# Tuning a minibinder against an alphaproteobacterial cold-shock protein

Target, a cold-shock protein from Alphaproteobacteria (possibly one domain of it): MITGTVKLFHSSKGYGFIRRDTGGRDVFVHHSAVQIAGLTDLRKGQKLSFEIFDNQGKLAAKNLRIHGVLENPSQDSSTSSGETQHARCEMSPKIVERTEVKRTPITRTALEAALAEAVRARDTQCEGLVGIIVERVNPAPPGGTNWSVKGVKYGKAERDRCDIALSACVEQMQREFEVSG

Starting binder, 75 residues: NDEDIIEEYKDLFEEMKKRVKKRGSFTEEDRIWMAMGLYEAMKERAEENGEDEIDEKEFERAFDLFEKAFKKALQ

In the starting model, binder helices 3 and 4 lie across the target's strands. Binder I32, A35, M36, Y39, F59 and F63 cover an aromatic patch formed by target Y15, F17 and F28. Around it, target K7, K13, R25, D26 and K58 form salt bridges with the binder, while H10, H30 and Q56 provide hydrogen bonds.

All structures and outcomes here are computed predictions, not experimental measurements.

## G37→S

With G37→S, predicted affinity rises over the starting design. Position 37, in binder helix 3, only grazes target K58 as either glycine or serine. Elsewhere, binder E29 gains a backbone hydrogen bond to target Q56, and binder E60 stops resting against target K13. Serine may steady the helix better than flexible glycine, since its own contacts explain little. This mutant becomes the current lead.

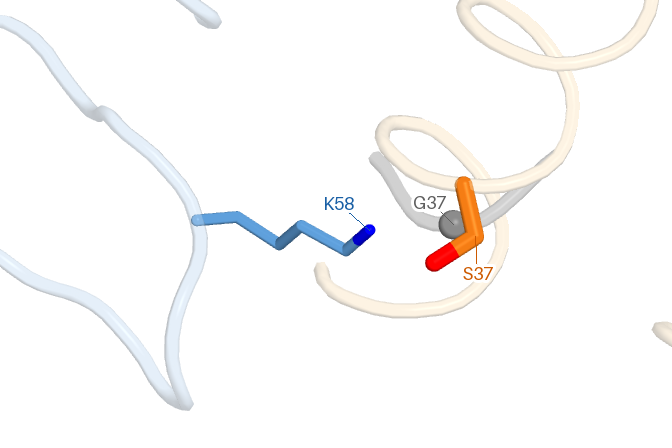
G37→S beside target K58, with the old side chain in gray, the new one in orange and target residues in blue. Throughout, dashed lines are the polar contacts of just the one model drawn; only those that persist from model to model count as bonds in the text.

## E29→H and I32→Y

The E29→H, I32→Y mutant is predicted to bind about as well as the current lead. In helix 3, H29 lies against target Q56 and hydrogen-bonds to it, replacing the backbone bond of E29. Y32 keeps isoleucine's contacts with target F28 and H30, reaches Y15 and hydrogen-bonds to H30. Binder E28 loses its own bond to H30, so this may be just an exchange of partners. Neither replacement is kept.

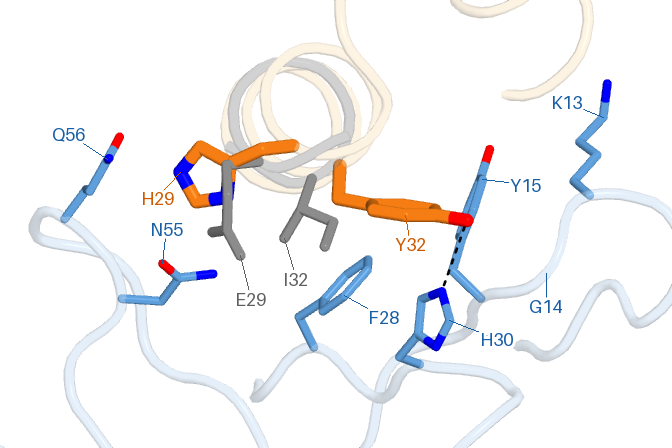
E29→H and I32→Y with target Y15, F28, H30 and Q56.

## E53→R

Modelled affinity following E53→R decreases relative to the current lead. The binder's loop glutamate sits at the edge of contact with target K7, whereas arginine finds no lasting partner. The backbone bond from binder E29 to target Q56 also goes. A positive charge is plausibly less welcome near that lysine, and E53 stays.

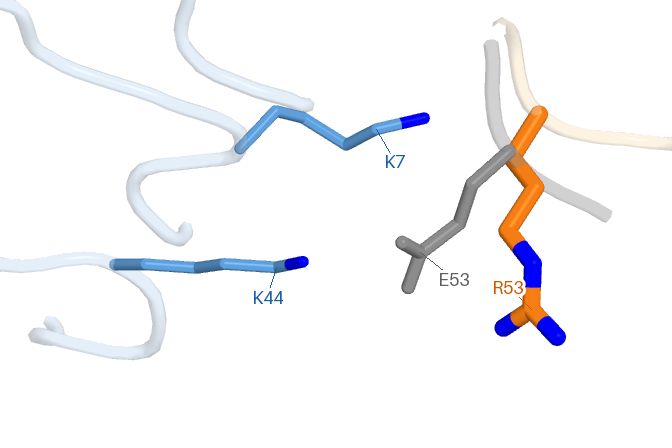
E53→R with target K7 and K44.

## K43→E

With K43→E, computed affinity goes up. The helix 3 lysine forms a salt bridge with target D26 but also sits near the positive target R19. Glutamate lies against target R25 and hydrogen-bonds to the D26 backbone, and binder E40 settles against R25 too. E43 is now close to the negative charge of D26, but the neighboring arginines seem to matter more. This mutant is the new lead.

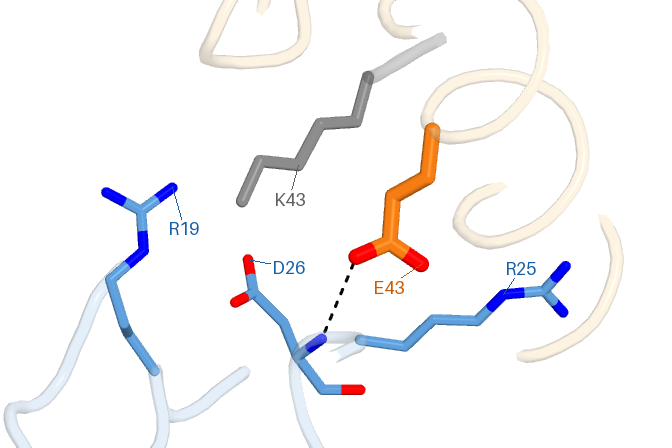
K43→E among target R19, R25 and D26.

## E44→W

The E44→W mutant is expected to be roughly equivalent to the current lead. In helix 3, a salt bridge to target R25 gives way to tryptophan resting against that arginine. Binder E40 loses its hold on R25, while binder E47 picks up a salt bridge to it and binder W33 bonds to the target Q56 backbone. Gains and losses appear to cancel, and E44 is retained.

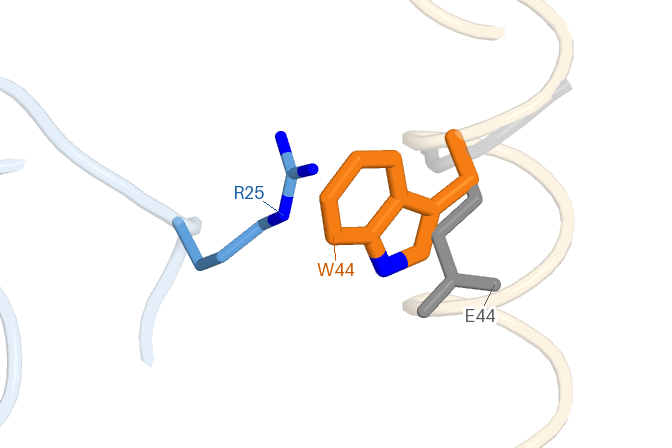
E44→W next to target R25.

## G50→D and D52→Y

Predicted affinity increases following G50→D and D52→Y. Both lie in the binder loop after helix 3, where G50 has no regular partner and D52 only brushes target R19. Now D50 forms a salt bridge with target K153, and the Y52 ring lies on target I133 and G151.

Binder E47 joins in, leaning on target K153, hydrogen-bonding to the Y154 backbone and pairing with R159, although binder E40 no longer nestles against target R25. The binder thus engages a second patch, with acids facing basic residues and a ring covering nonpolar surface. Neither replacement is tested alone, so they share the credit, and both enter the current lead.

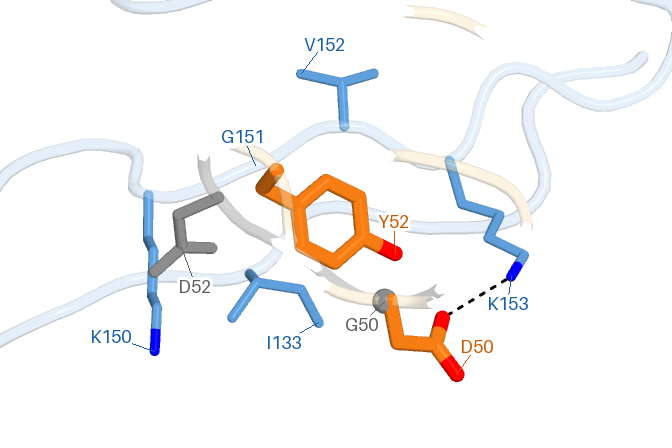
G50→D and D52→Y near target I133, G151 and K153, with the old binder laid onto the new pose.

## E44→R and E60→D

With E44→R and E60→D, modelled affinity stays about where it was. In the current lead, binder E44 lies against target R159 and forms a salt bridge with it. Arginine keeps the touch but puts two positive charges together. In helix 4, the shorter D60 remains against target H10 and adds a hydrogen bond to it. The pair is not carried forward.

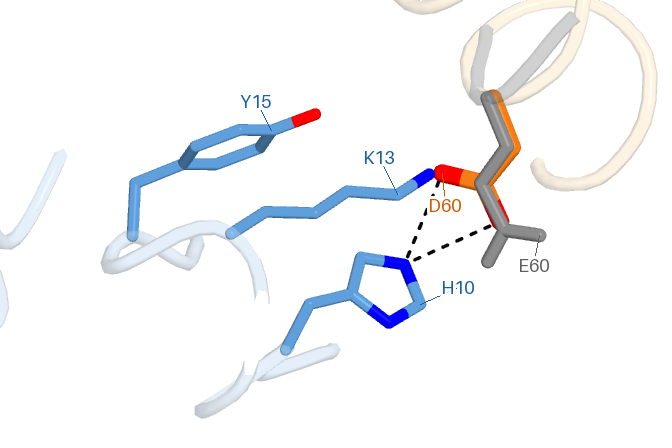
E60→D with target H10, K13 and Y15.

## R19→Y and E67→D

The R19→Y, E67→D mutant is predicted to be a far weaker binder than the current lead. Binder R19, in helix 2, hydrogen-bonds to target Q56, while tyrosine there makes no sustained contact. Binder E29 loses its backbone bond to Q56 as well. Position 67, in helix 4, stays off the target as either acid. Losing the bonds to Q56 is a plausible cause, but an effect of D67 on its helix cannot be excluded. Both are dropped.

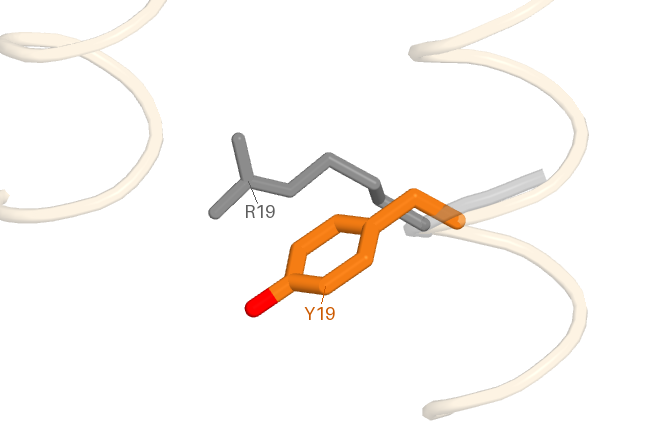
R19→Y, with the old binder laid onto the new pose and no target residue near enough to draw.

## E44→R

Computed affinity is maintained following E44→R alone. As before, arginine rests against target R159, with like charges in place of a salt bridge. That bridge evidently contributes little on balance, perhaps because water competes for both partners. The current lead keeps E44.

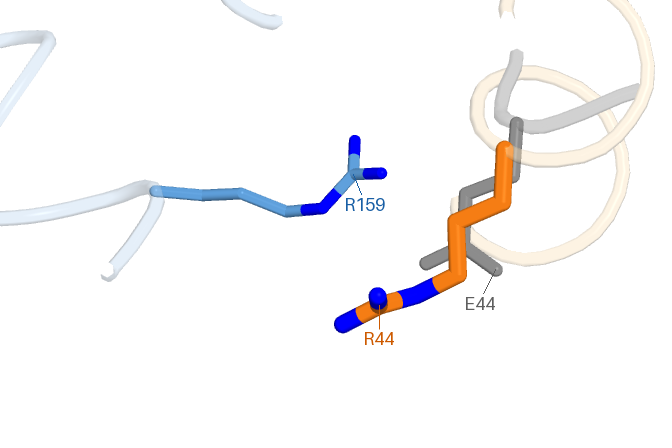
E44→R beside target R159.

## E56→W

With E56→W, predicted affinity falls sharply. The helix 4 glutamate touches target L8 and forms a salt bridge with target K44. Tryptophan gives up the bridge and spreads over target K7, L8 and F17.

Binder Y39 gains a bond to the target D26 backbone, and binder E43 pairs with target R159. However, binder E29, I32 and M36 lose contacts with target Q56, H30 and N55, respectively. The bulky ring may shift the binder enough to loosen the other side of the interface. E56 stays.

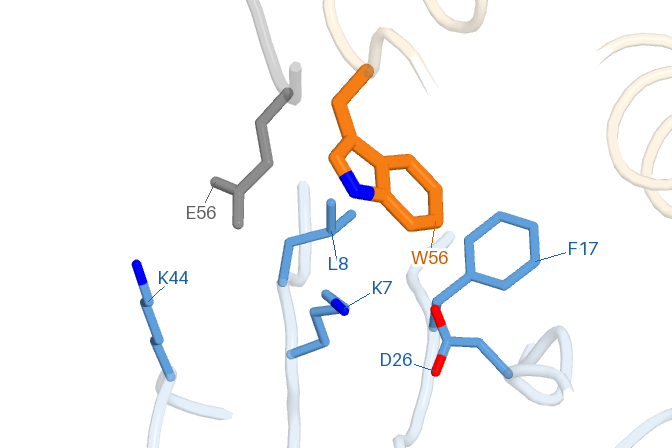
E56→W among target K7, L8, F17, D26 and K44.

## A35→M

The A35→M mutant is expected to bind on a par with the current lead. This helix 3 alanine touches target F28, and methionine extends to Y15 as well. The aromatic patch apparently has room for a longer nonpolar side chain without rewarding it, so A35 remains.

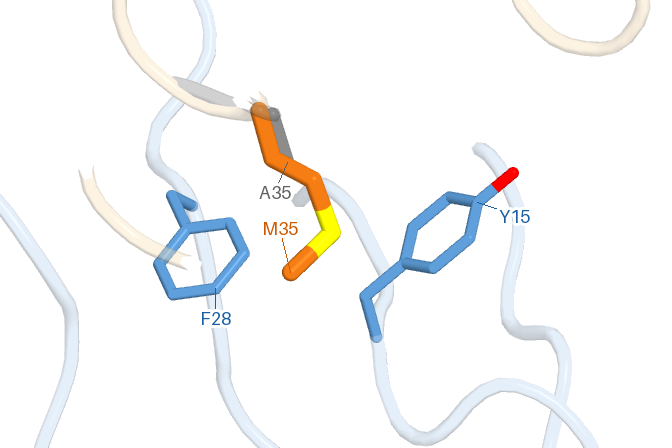
A35→M against target Y15 and F28.

## A35→V

Modelled affinity is also essentially unchanged following A35→V. Valine touches target Y15 and F17 in addition to F28. As with methionine, broader contact brings no clear benefit, perhaps because neighboring binder residues already cover these rings. Valine is not adopted.

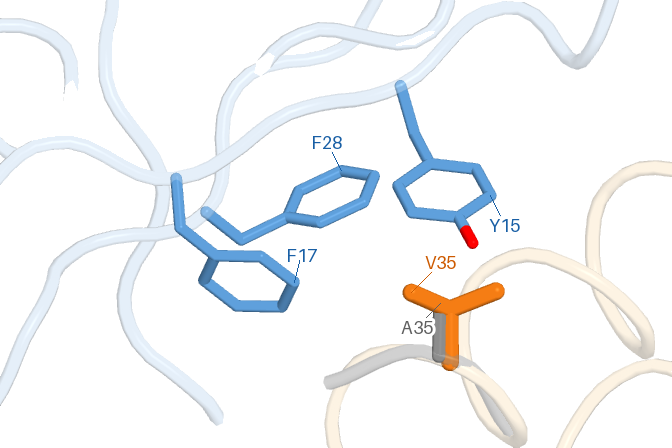
A35→V against target Y15, F17 and F28.

## E56→Y

With E56→Y, computed affinity drops. Like tryptophan, tyrosine covers target K7, L8 and F17 at the expense of the K44 salt bridge, though it also hydrogen-bonds to target D26. Binder Y39 and E43 make the same gains as before, and binder E60 reaches target L8. Meanwhile, binder E29 and W33 lose contacts with target Q56, and binder M36 leaves target N55.

Both aromatics therefore remove the bridge and disturb the distant N55/Q56 edge, and either effect could explain the decline. The current lead keeps its glutamate.

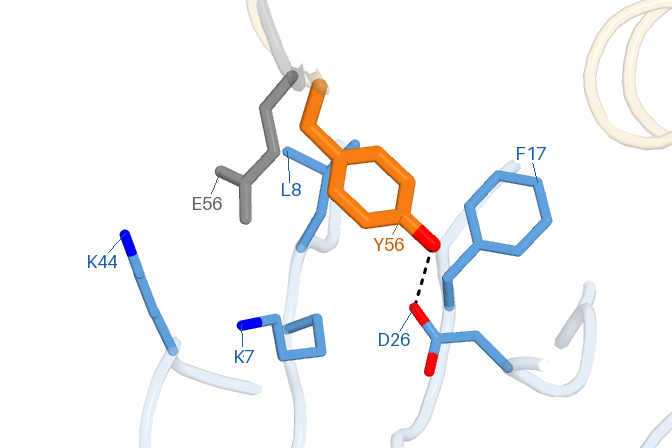
E56→Y among target K7, L8, F17, D26 and K44.

## I32→R and Y52→V

The I32→R, Y52→V mutant is predicted to bind much more weakly than the current lead. R32 still meets target F28 and H30, but brings a charge onto the aromatic patch. V52 touches target I133, G151 and now K150, though without tyrosine's broad, flat face. Binder E29, R31 and M36 lose contacts with target Q56, K13 and N55, respectively. Either replacement could be responsible, and neither is kept.

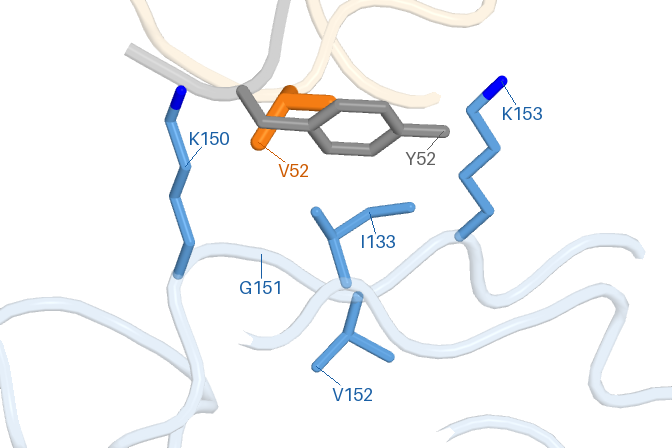
Y52→V with target I133, K150, G151 and K153.

## M36→L and E47→F

Expected affinity decreases steeply following M36→L and E47→F, both in helix 3. Leucine keeps methionine's contacts with target F28 and K58 but misses N55. F47 lies on target G151 and K153, but cannot reproduce glutamate's hydrogen bond to the Y154 backbone or its salt bridge with R159.

Binder E43 switches from leaning on target R25 to a salt bridge with it, and binder E29 and W33 lose contacts with target Q56. Both patches are affected, so the cost cannot be assigned to one replacement. The pair is discarded.

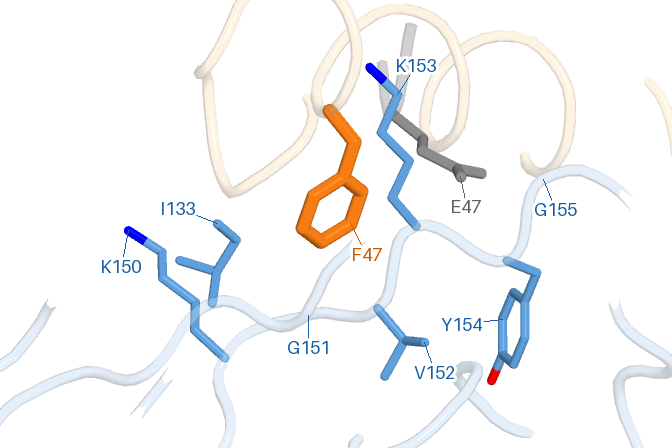
E47→F near target G151, K153, Y154 and G155.

## E40→P and D50→E

With E40→P and D50→E, predicted affinity holds about level. Proline in helix 3 gives up salt bridges to target R25 and K58, and the longer loop acid E50 only skims target K153, where D50 forms a bridge. Binder I32 gains contact with target Y15, and binder E56 with target K7, while binder E28, E29 and R31 lose hydrogen bonds.

The contacts do not readily explain this tolerance, especially as proline usually strains a helix. The current lead is unchanged.

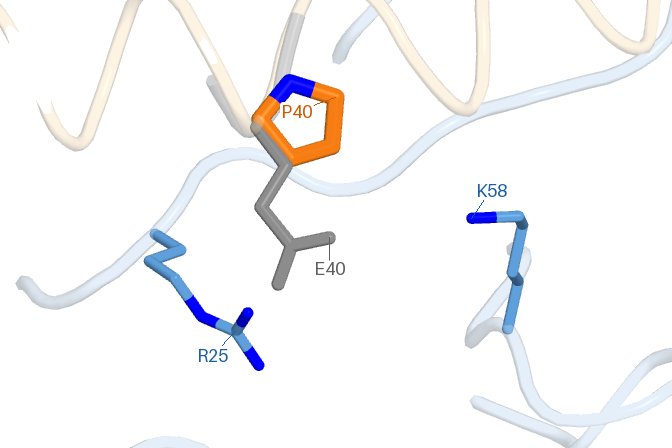
E40→P with target R25 and K58.

## E44→L

The E44→L mutant is modelled as about equal in affinity to the current lead. Leucine loses the salt bridge and makes only glancing contact with target R159. Together with the tryptophan and arginine results, this suggests that binder position 44 is a permissive rim site. E44 stays.

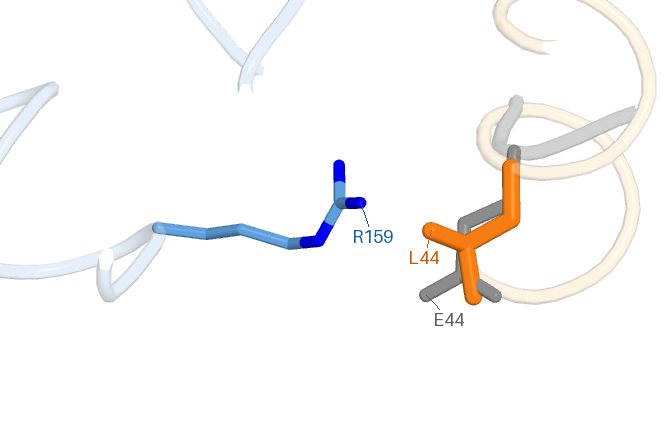
E44→L beside target R159.

## I32→Y

Computed affinity is maintained following I32→Y alone. Tyrosine again keeps target F28 and H30, adds Y15 and hydrogen-bonds to H30. In exchange, binder E28, E29 and R31 lose their hydrogen bonds to target H30, Q56 and K13, respectively. The ring seems to fit without a net gain and is not kept. The E29 bond, missing from several mutants predicted to be weaker, can evidently be lost without a clear penalty.

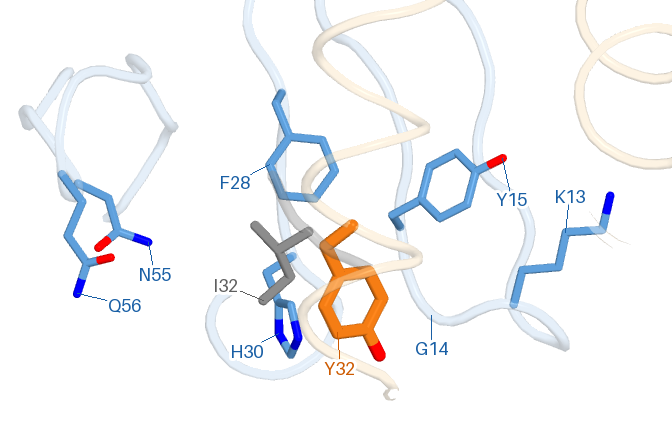
I32→Y with target K13, Y15, F28, H30 and Q56.

## The resulting design

The best design overall carries G37→S, K43→E, G50→D and D52→Y. It is predicted to bind far better than the starting design, and its interface is modelled with confidence.

Final sequence: NDEDIIEEYKDLFEEMKKRVKKRGSFTEEDRIWMAMSLYEAMEERAEENDEYEIDEKEFERAFDLFEKAFKKALQ

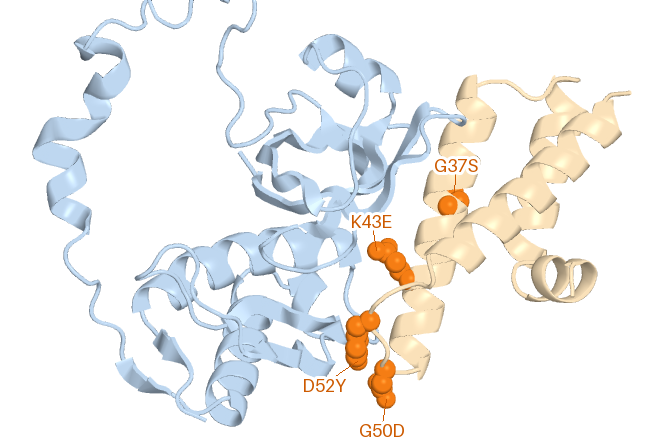
The whole final complex, with the target in pale blue, the binder in pale orange and side chains that differ from the start as orange spheres.

## What this target wants from a binder

The predictions favor a nonpolar and aromatic face over target Y15, F17 and F28, supplied by binder I32, A35, M36, Y39, F59 and F63. The last three are never varied, so their role is inferred from contacts alone. Larger uncharged side chains are tolerated at 32 and 35 but add no clear benefit. Within the same helix, serine is preferred to glycine at 37.

Around that core, the models favor acids facing the target's basic residues: binder E43 near target R25, binder E53 near target K7, and binder E56 paired with target K44. They also favor reaching the second patch, with binder Y52 on target I133 and G151, and binder E47 and D50 engaging target K153, with E47 also reaching Y154 and R159. That evidence comes from paired replacements. Not every salt bridge matters, since position 44 accepts very different side chains.

The predictions argue most directly against aromatics at binder position 56 and positive charges at 43 and 53. The combinations R19→Y with E67→D, I32→R with Y52→V, and M36→L with E47→F are also strongly disfavored. Until those replacements are separated, the cautious choice is to keep the lead's residues there, including binder R19 and M36 at the target's N55/Q56 edge.